Design review of a nanobody against PqqD

The target is the bacterial pyrroloquinoline quinone biosynthesis peptide chaperone PqqD.

Target sequence: MTTPHATPQAIPRLRRGVRCAYDRTRDTDVVLFPEGVLLLNPTASAVLDACDGATSIAAITHTLATEFHGVQATDILDLLTRLAARRVVDLD

Starting nanobody, numbered sequentially rather than by an antibody scheme: EVQLVESGGGLVQPGGSLTLSCAASGFTVSSKDMAWYRQAPGKKRELVAGIDIGGGTLYMDSVKGRFTISRDNAKNSVYLQMNSLRAEDTAVYYCATNVRSSLPLYEEDEFDLWGQGTLVTVSS

The two are predicted to dock like this:
């Protein structure tokens, strides 16, 4: 299977059957998807919250860079590429 | 060169406390998500706690309320304060990060830099 590589122009969205939730047992945000559960740090959670199918990765990056110092555009591109490989997001 | 070095492990009685340290070199801990993992004999390595670049913390249910992860940017170090230790906390403890990315997921394969480990033994 060919894994999409994230570009700044791509507009990510959660795949079917994927949702973000708060896990009360672990007291943290998670993403639930057909293959399992991923534990999210707050920055990764914010990235997934922004994957609405209407906002480019460039715009997501700009917004998150103002809220999370030290986060670079390449970090977000790489995260979304790995999430796409895990079938959590679609990149269009 | 980049590396992580854990220290502070040892023998402690049940109910006791230890502070583990993870000293980083070659990068700044404030720019990376950092995690503590542990591996008990005969078991898979498991996540214990994490701290993100914004200071947000995460704990596994088995240690929540007893362990505290923290970061000291001046010493370029991450700490794990372990209180109310139990026999089941016996393990080699590792700190980990991803040098190539500041946004690893909390999955073991998302981390590309690991320390050598420090042994914690909880025994009467």
């Amino acid at each position: 299977m060919t894994t999409p590589h994230a570009t700044p122009q791509a507009i990510p969205r959660l795949r079917r059957g994927v949702r973000c939730a708060y896990d009360r047992t672990r007291d943290t945000d998670v993403v639930l998807f057909p293959e399992g559960v991923l534990l999210l740090n707050p920055t990764a959670s914010a990235v997934l919250d922004a994957c609405d199918g209407a906002t480019s990765i460039a715009a997501i990056t700009h917004t998150l860079a103002t809220e999370f110092h030290g986060v670079q555009a390449t970090d977000i591109l790489d995260l979304l590429t790995r999430l796409a490989a895990r079938r959590v997001v679609d990149l269009d | 060169e980049v590396q992580l070095v854990e220290s502070g492990g040892g023998l402690v009685q049940p109910g006791g406390s230890l502070t583990l340290s993870c000293a980083a070199s070659g990068f700044t801990v404030s720019s990376k998500d950092m995690a503590w993992y542990r591996q008990a004999p005969g078991k898979k390595r498991e996540l214990v706690a994490g701290i993100d670049i914004g200071g947000g913390t995460l704990y596994m249910d088995s240690v929540k309320g007893r362990f505290t992860i923290s970061r000291d940017n001046a010493k370029n170090s991450v700490y794990l304060q372990m209180n109310s230790l139990r026999a089941e906390d016996t393990a080699v403890y590792y700190c980990a990060t991803n040098v190539r990315s500041s946004l690893p997921l909390y999955e073991e394969d998302e981390f590309d830099l690991w320390g050598q480990g420090t042994l914690v033994t909880v025994s009467s």

Every structure and change in binding described here is computed, not measured.

The first design makes the substitution E107N in the binder's CDR3, where Glu107 rests against target Leu38. The substitution is predicted to spare affinity for the target. Asn107 still touches Leu38 and adds hydrogen bonds to the target backbone at Val37 and Leu39, while binder Leu105 trades target Leu79 and Leu83 for Leu38. The gains and losses may cancel, and the starting nanobody remains the baseline.

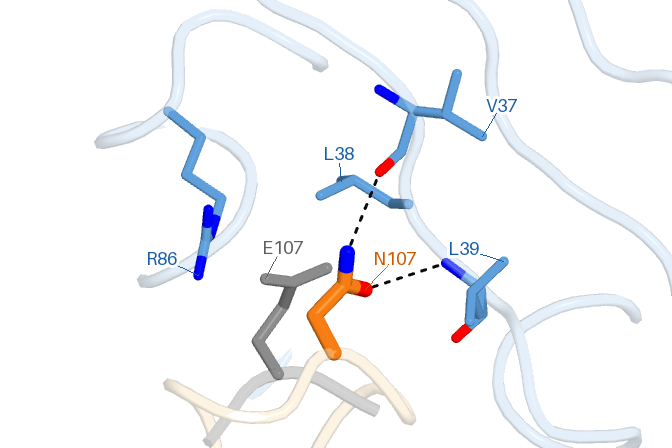
E107N with target Val37, Leu38, Leu39 and Arg86, showing the old side chain in gray, the new one in orange and target residues in blue. The close-ups each come from a single predicted structure, whose polar contacts are dashed; the text goes by what most predictions agree on, which may be fewer bonds.

E107I replaces the same glutamate, beside target Leu38, with a branched hydrocarbon. For predicted binding, this is harmful. The variant cannot be placed reliably on the target and is dropped. Despite its leucine neighbor, the position may be exposed enough to prefer a polar side chain.

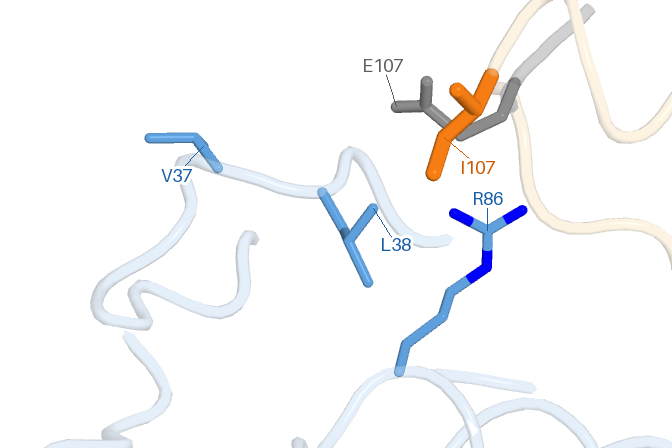
E107I beside target Val37, Leu38 and Arg86.

Y106H changes binder Tyr106, whose ring lies along target Leu39, Leu40 and Asn41. For this variant, computed affinity falls relative to the baseline. No dependable bound structure emerges, but the smaller, more polar histidine probably covers the target leucines less well.

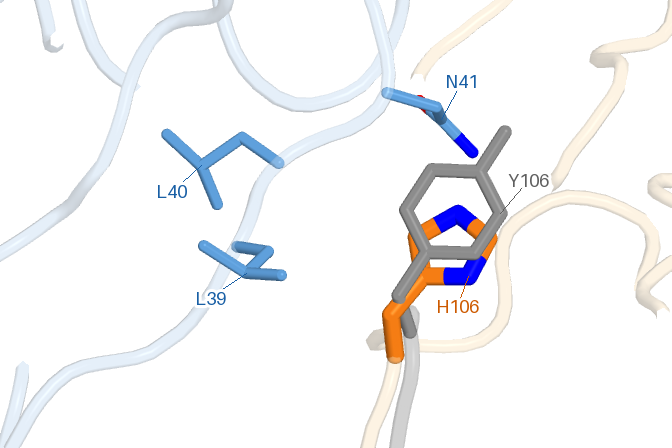
Y106H with target Leu39, Leu40 and Asn41.

P104R puts arginine in place of a CDR3 proline that only grazes target Asn41 and Arg82. If the binder takes on this substitution, its engagement with the target will likely be impaired. The new contacts are uncertain. Proline restricts the backbone, so it may help shape the loop even while touching little, and it stays in the baseline.

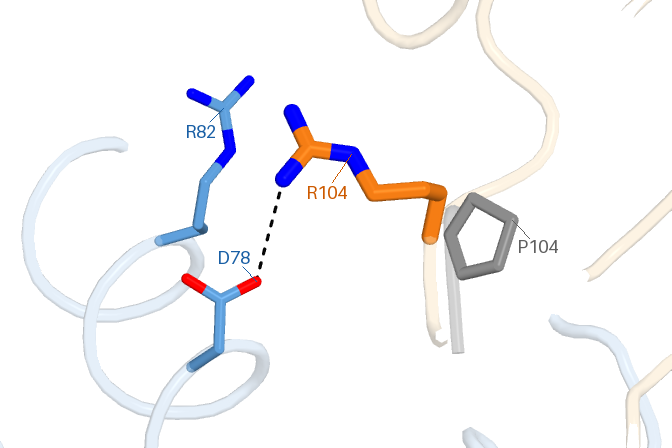
P104R near target Asp78 and Arg82.

In CDR2, L58Q puts an amide where the binder's leucine meets target Thr28 and Leu39. Modeling suggests that the binder loses affinity. It yields no trustworthy complex, though one plausible cost is the loss of a compact nonpolar contact. Leu58 is retained.

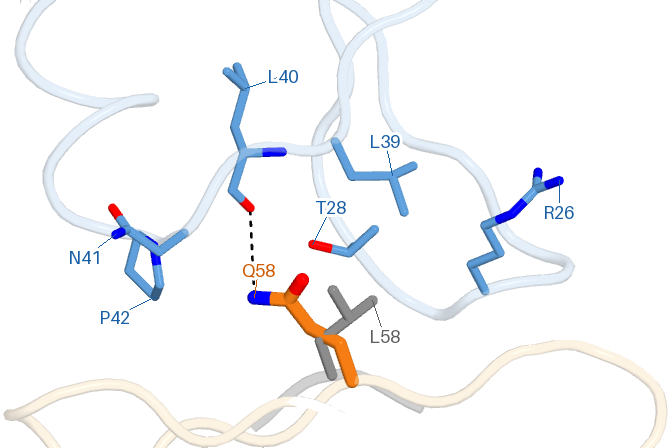
L58Q with target Arg26, Thr28 and Leu39 through Pro42.

L103I moves the branch point of a CDR3 side chain that sits among target Thr43, Val71, Asp75, Ile76 and Leu79, with its backbone hydrogen-bonded to Arg82. Introducing it is expected to raise binding. Ile103 exchanges target Val71 for Ala44 and keeps the other contacts. Because the two isomers match in size and are both hydrophobic, the gain probably reflects a better fit to this pocket between helices. This design becomes the baseline.

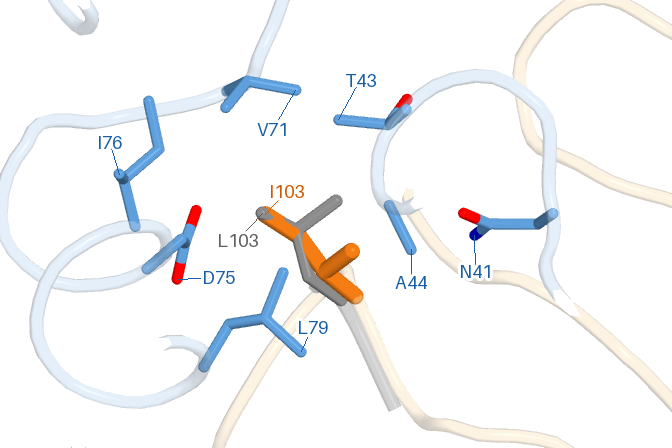
L103I among target Thr43, Ala44, Val71, Asp75, Ile76 and Leu79.

D109E lengthens binder Asp109, which forms a salt bridge with target Arg86, by one methylene. The substitution is predicted to compromise affinity severely, and the variant has no well-defined placement. With the charge unchanged, the likely problem is geometry: the longer, more flexible glutamate may hold its carboxylate in a less useful place. The baseline keeps aspartate.

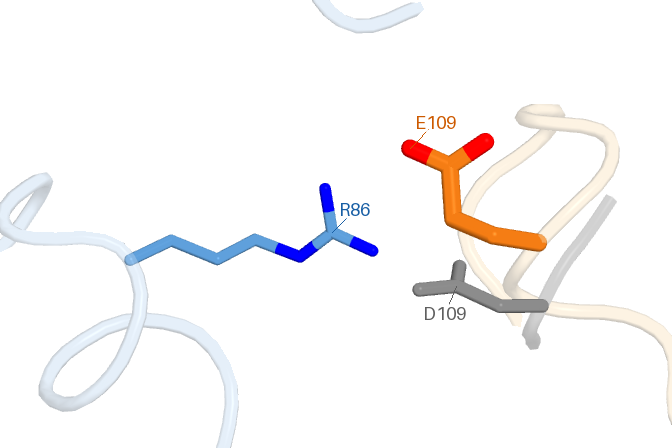
D109E with target Arg86.

D52G/Y106W alters two binder loops. In the baseline, Asp52 of CDR2 touches target Pro42, while Tyr106 lies on target Leu39, Leu40 and Asn41 and shares a backbone-to-backbone hydrogen bond with Leu39. For modeled binding, the pair is beneficial.

Gly52 makes no persistent contact. Trp106 keeps the backbone bond and both leucines but leaves target Asn41, which now hydrogen-bonds to the backbone of binder Pro104. The broader indole may cover the leucines better, or removing the aspartate may let the loops settle. Neither substitution is tried alone, so the credit cannot be divided, and both are carried forward.

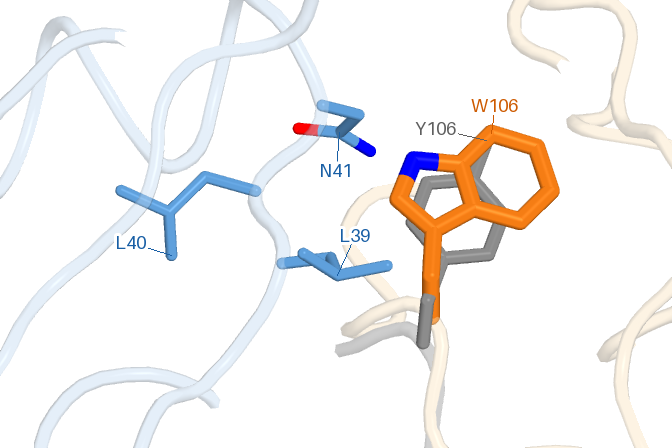
Y106W with target Leu39, Leu40 and Asn41.

E107N returns on this new baseline, where binder Glu107 still leans on target Leu38. The variant's predicted affinity stays level. Asn107 again bonds to the target backbone at Val37 and Leu39, and binder Leu105 again leaves target Leu79 and Leu83 for Leu38. Binder Met60 also loses target Arg26. The repeat suggests that the added hydrogen bonds come at the price of packing elsewhere, and Glu107 stays.

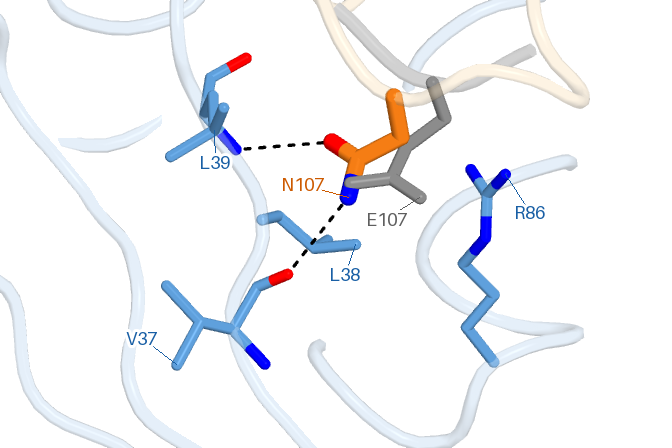
E107N beside target Val37, Leu38, Leu39 and Arg86.

I103R brings a charge to the binder position surrounded by target Thr43, Ala44, Asp75, Ile76 and Leu79. With this substitution, engagement will likely be greatly impaired. No credible bound arrangement is found. Although target Asp75 offers an opposite charge, arginine is probably too long and too polar for the space that isoleucine fills.

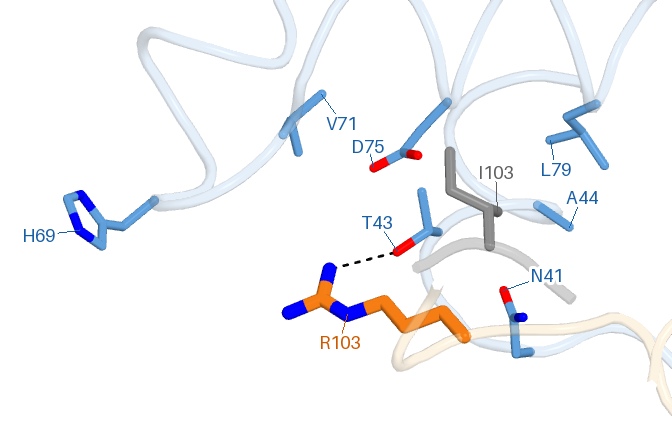
I103R with target Thr43, Ala44, His69, Val71, Asp75 and Leu79.

S102Y/P104Q changes both neighbors of binder Ile103. Ser102 hydrogen-bonds to target Asp75, and the Pro104 backbone to target Asn41. Modeling suggests a large loss of affinity. Tyr102 lies against target Gly70, Val71 and Asp75 without the serine's hydrogen bond, Gln104 bonds to the target's Asn41 backbone and to Arg82, and binder Leu105 loses target Arg86. The new contacts may not repay the loss of the serine's bond or the proline's rigidity, but either substitution could be responsible. Neither is kept.

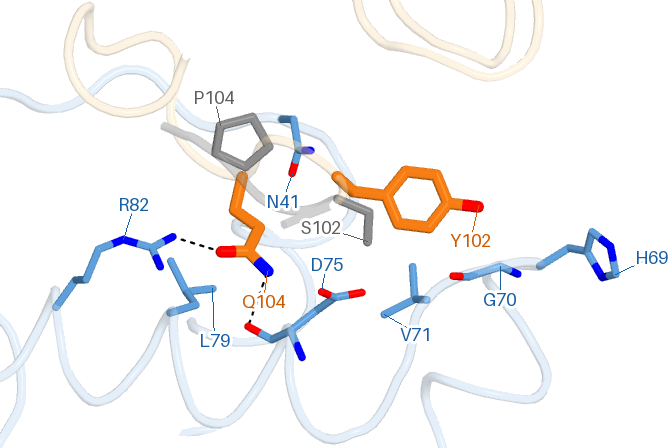
S102Y/P104Q with target Asn41, Gly70, Val71, Asp75 and Arg82.

L58Y enlarges binder Leu58, which in this baseline only brushes target Arg26 and Thr28. Introducing the tyrosine is expected to lower binding sharply. Its ring settles against target Arg26, Thr28 and Leu39, while binder Met60 loses its contact with Arg26. The ring may displace its neighbor, although the contacts do not explain so large a drop.

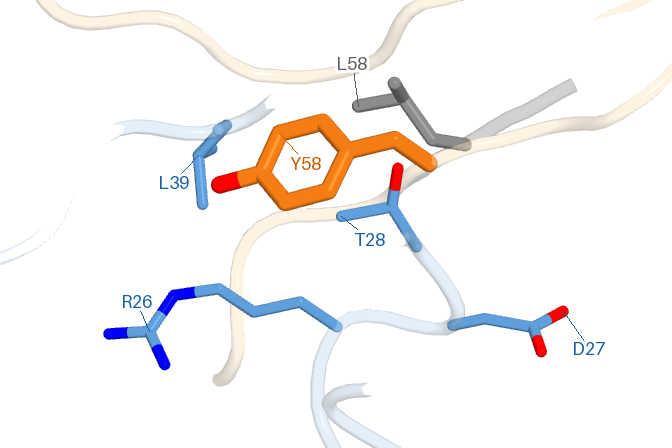
L58Y with target Arg26, Asp27, Thr28 and Leu39.

S101R replaces a CDR3 serine that has only glancing contact with target Asp78 and Arg82. The substitution boosts predicted affinity. Arg101 lies against target Arg82, bringing two positive charges close together. Arginines can stack their flat guanidinium groups, and nearby target Asp78 may offset the repulsion, but that explanation is tentative. This design is the new baseline.

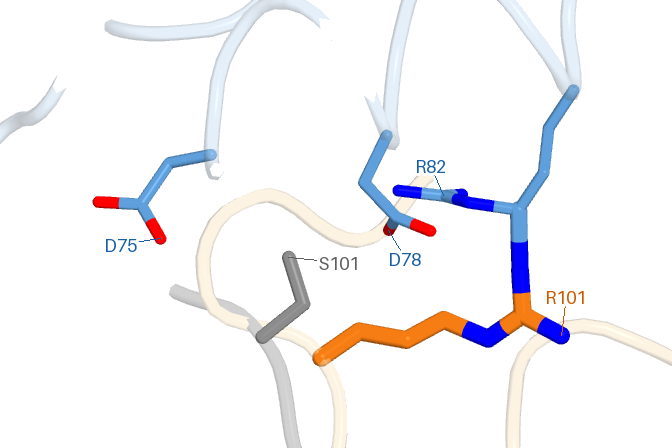
S101R with target Asp75, Asp78 and Arg82.

S102P/W106Y removes the binder hydroxyl that bonds to target Asp75 and restores tyrosine where Trp106 covers target Leu39 and Leu40. For computed binding, the combination is very harmful. Pro102 touches Asp75 without a hydrogen bond, and Tyr106 regains target Asn41 but lacks the backbone bond to Leu39. Binder Arg101 gains a salt bridge to target Asp78, yet binder Asp109 loses its bridge to Arg86 and Ile103 loses target Ile76. These scattered changes suggest that CDR3 sits differently as a whole. The pair is discarded.

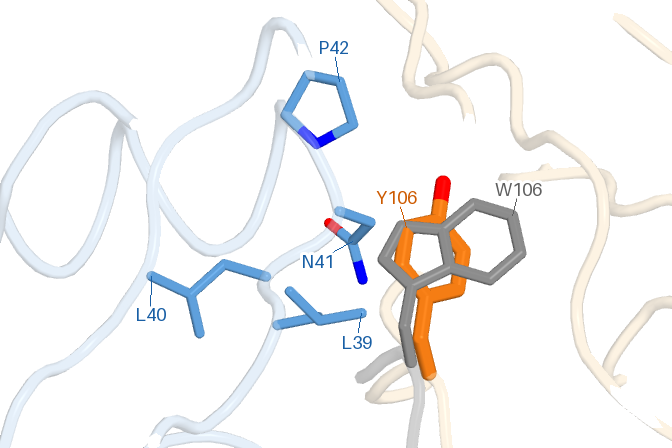
W106Y with target Leu39, Leu40, Asn41 and Pro42.

I103L/W106Y returns two binder positions to their starting residues, giving up the isoleucine beside target Ala44 and Leu79 and the tryptophan on target Leu39 and Leu40. Predicted affinity falls steeply relative to the baseline. There is no reliable structure to inspect. The result fits the earlier gains in designs that introduce Ile103 and Trp106, though it does not separate their contributions.

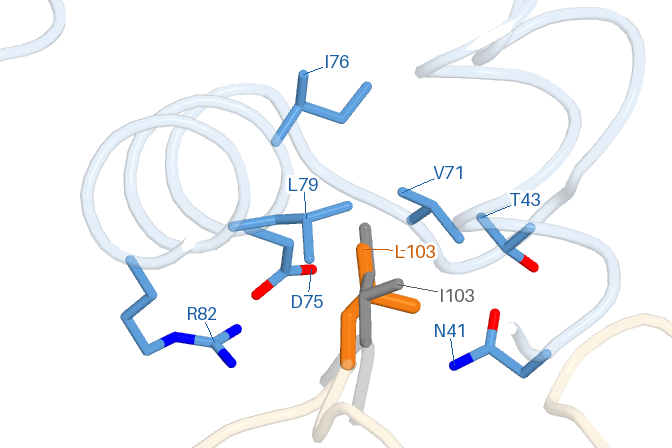
I103L among target Thr43, Val71, Asp75, Ile76, Leu79 and Arg82.

L105Y puts an aromatic ring where binder Leu105 meets Leu79 and Leu83 on a target helix. If the binder takes it on, engagement will likely be much weaker. Tyr105 contacts target Leu38, Leu40, Leu83 and Arg86, and the nanobody shifts. Some contacts appear elsewhere, but binder Ile103 loses target Thr43, Ala44 and Asp75. Accommodating the ring seems to pull the isoleucine partly out of its pocket, so Leu105 stays.

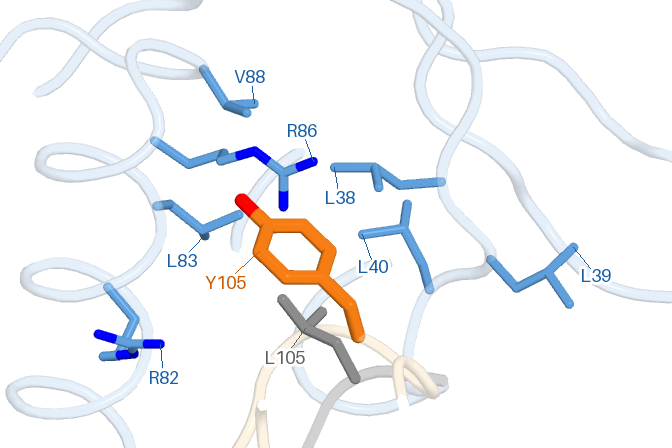
L105Y with target Leu38, Leu40, Arg82, Leu83 and Arg86.

L105W/W106H enlarges the binder residue on target Leu79 and Leu83 while shrinking the one on target Leu39 and Leu40. Modeling suggests that affinity drops greatly, and it leaves the binding geometry unresolved. Crowding at 105 and poorer coverage at 106 would both agree with the single substitutions at these positions, but their shares are unknown.

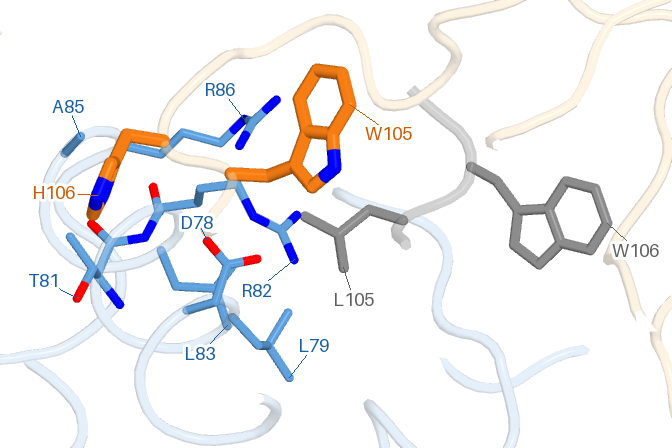
L105W/W106H laid onto the baseline's pose, with target Asp78, Leu79, Arg82, Leu83 and Arg86.

I103F places a phenyl ring where the binder's isoleucine contacts target Thr43, Ala44, Asp75, Ile76 and Leu79. Introducing it is predicted to lower binding substantially. Phe103 keeps the backbone bond to target Arg82 and touches Thr43, Val71 and Asp75, but no longer reaches Ala44, Ile76 or Leu79. The ring is probably too bulky to seat against the pocket's nonpolar wall, which suggests that hydrophobicity alone is not enough here.

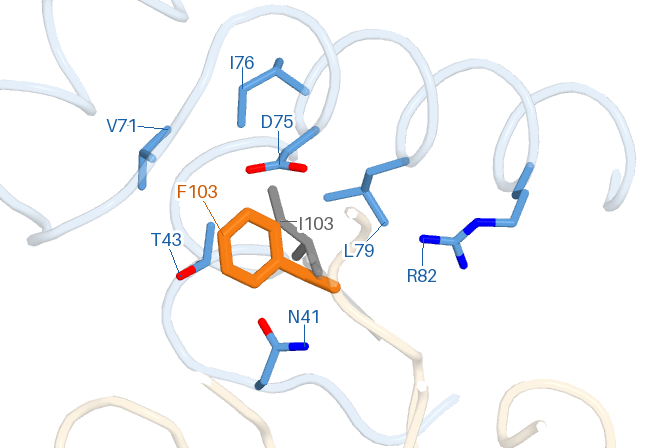
I103F with target Thr43, Val71, Asp75, Ile76, Leu79 and Arg82.

L58Q/E107S changes binder Leu58, now resting on target Thr28, and binder Glu107, on target Leu38. The pair severely compromises predicted affinity, and no convincing complex results. L58Q is already unfavorable alone on the starting nanobody. Serine may add to the cost by being too short to rest on Leu38, but its own effect is not isolated. The baseline is unchanged.

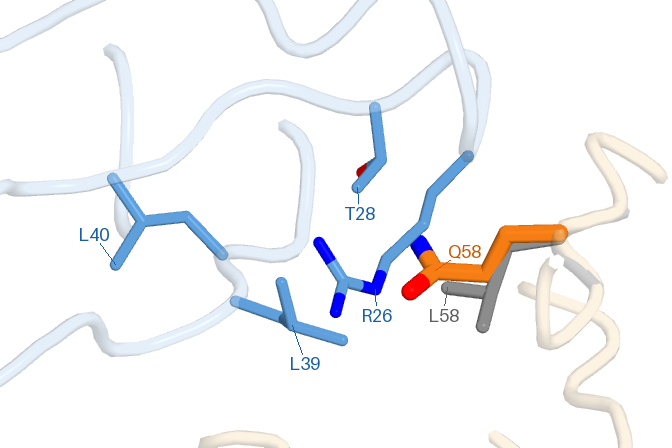
L58Q laid onto the baseline's pose, with target Arg26, Thr28, Leu39 and Leu40.

The best design overall is D52G/S101R/L103I/Y106W. It is predicted to bind far better than the starting nanobody, and its interface is modeled with confidence.

Final sequence: EVQLVESGGGLVQPGGSLTLSCAASGFTVSSKDMAWYRQAPGKKRELVAGIGIGGGTLYMDSVKGRFTISRDNAKNSVYLQMNSLRAEDTAVYYCATNVRRSIPLWEEDEFDLWGQGTLVTVSS

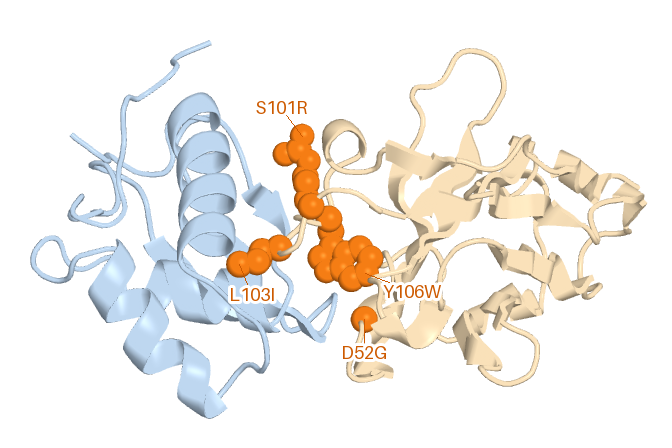
The whole final complex, with the target in pale blue, the binder in pale orange and the side chains that differ from the start as orange spheres.

The predictions favor a binder whose CDR3 carries the interface with closely fitted hydrophobic side chains. Position 103 does best with isoleucine, seated among target Thr43, Ala44, Asp75, Ile76 and Leu79. Position 105 favors leucine against target Leu79 and Leu83. Position 106 favors a large aromatic ring over target Leu39 and Leu40, with its backbone bonded to Leu39. The gain with tryptophan there comes together with Gly52, so the two are best kept as a pair.

Around that core, the favored design has polar contacts from binder Ser102 to target Asp75, and from binder Asp33 and the Pro104 backbone to target Asn41. Binder Asp109 pairs with target Arg86, and Glu110 with target Arg82 and Arg86, while arginine is preferred to serine at binder position 101. Position 107 accepts glutamate or asparagine. Outside CDR3, leucine is the best residue tried at 58, beside target Thr28. Framework residues Met60, Asp61 and Lys64 meet target Thr25 through Asp27, though their importance is untested.

The predictions argue against arginine or phenylalanine at binder position 103, aromatic bulk at 105, histidine at 106, isoleucine at 107, glutamate at 109, and glutamine or tyrosine at 58. Every design that replaces Ser102 or Pro104 also fares worse, although Ser102 is changed only alongside another residue. Extra contacts are no assurance of better predicted binding, especially when they disturb the packing of Ile103 or Leu105.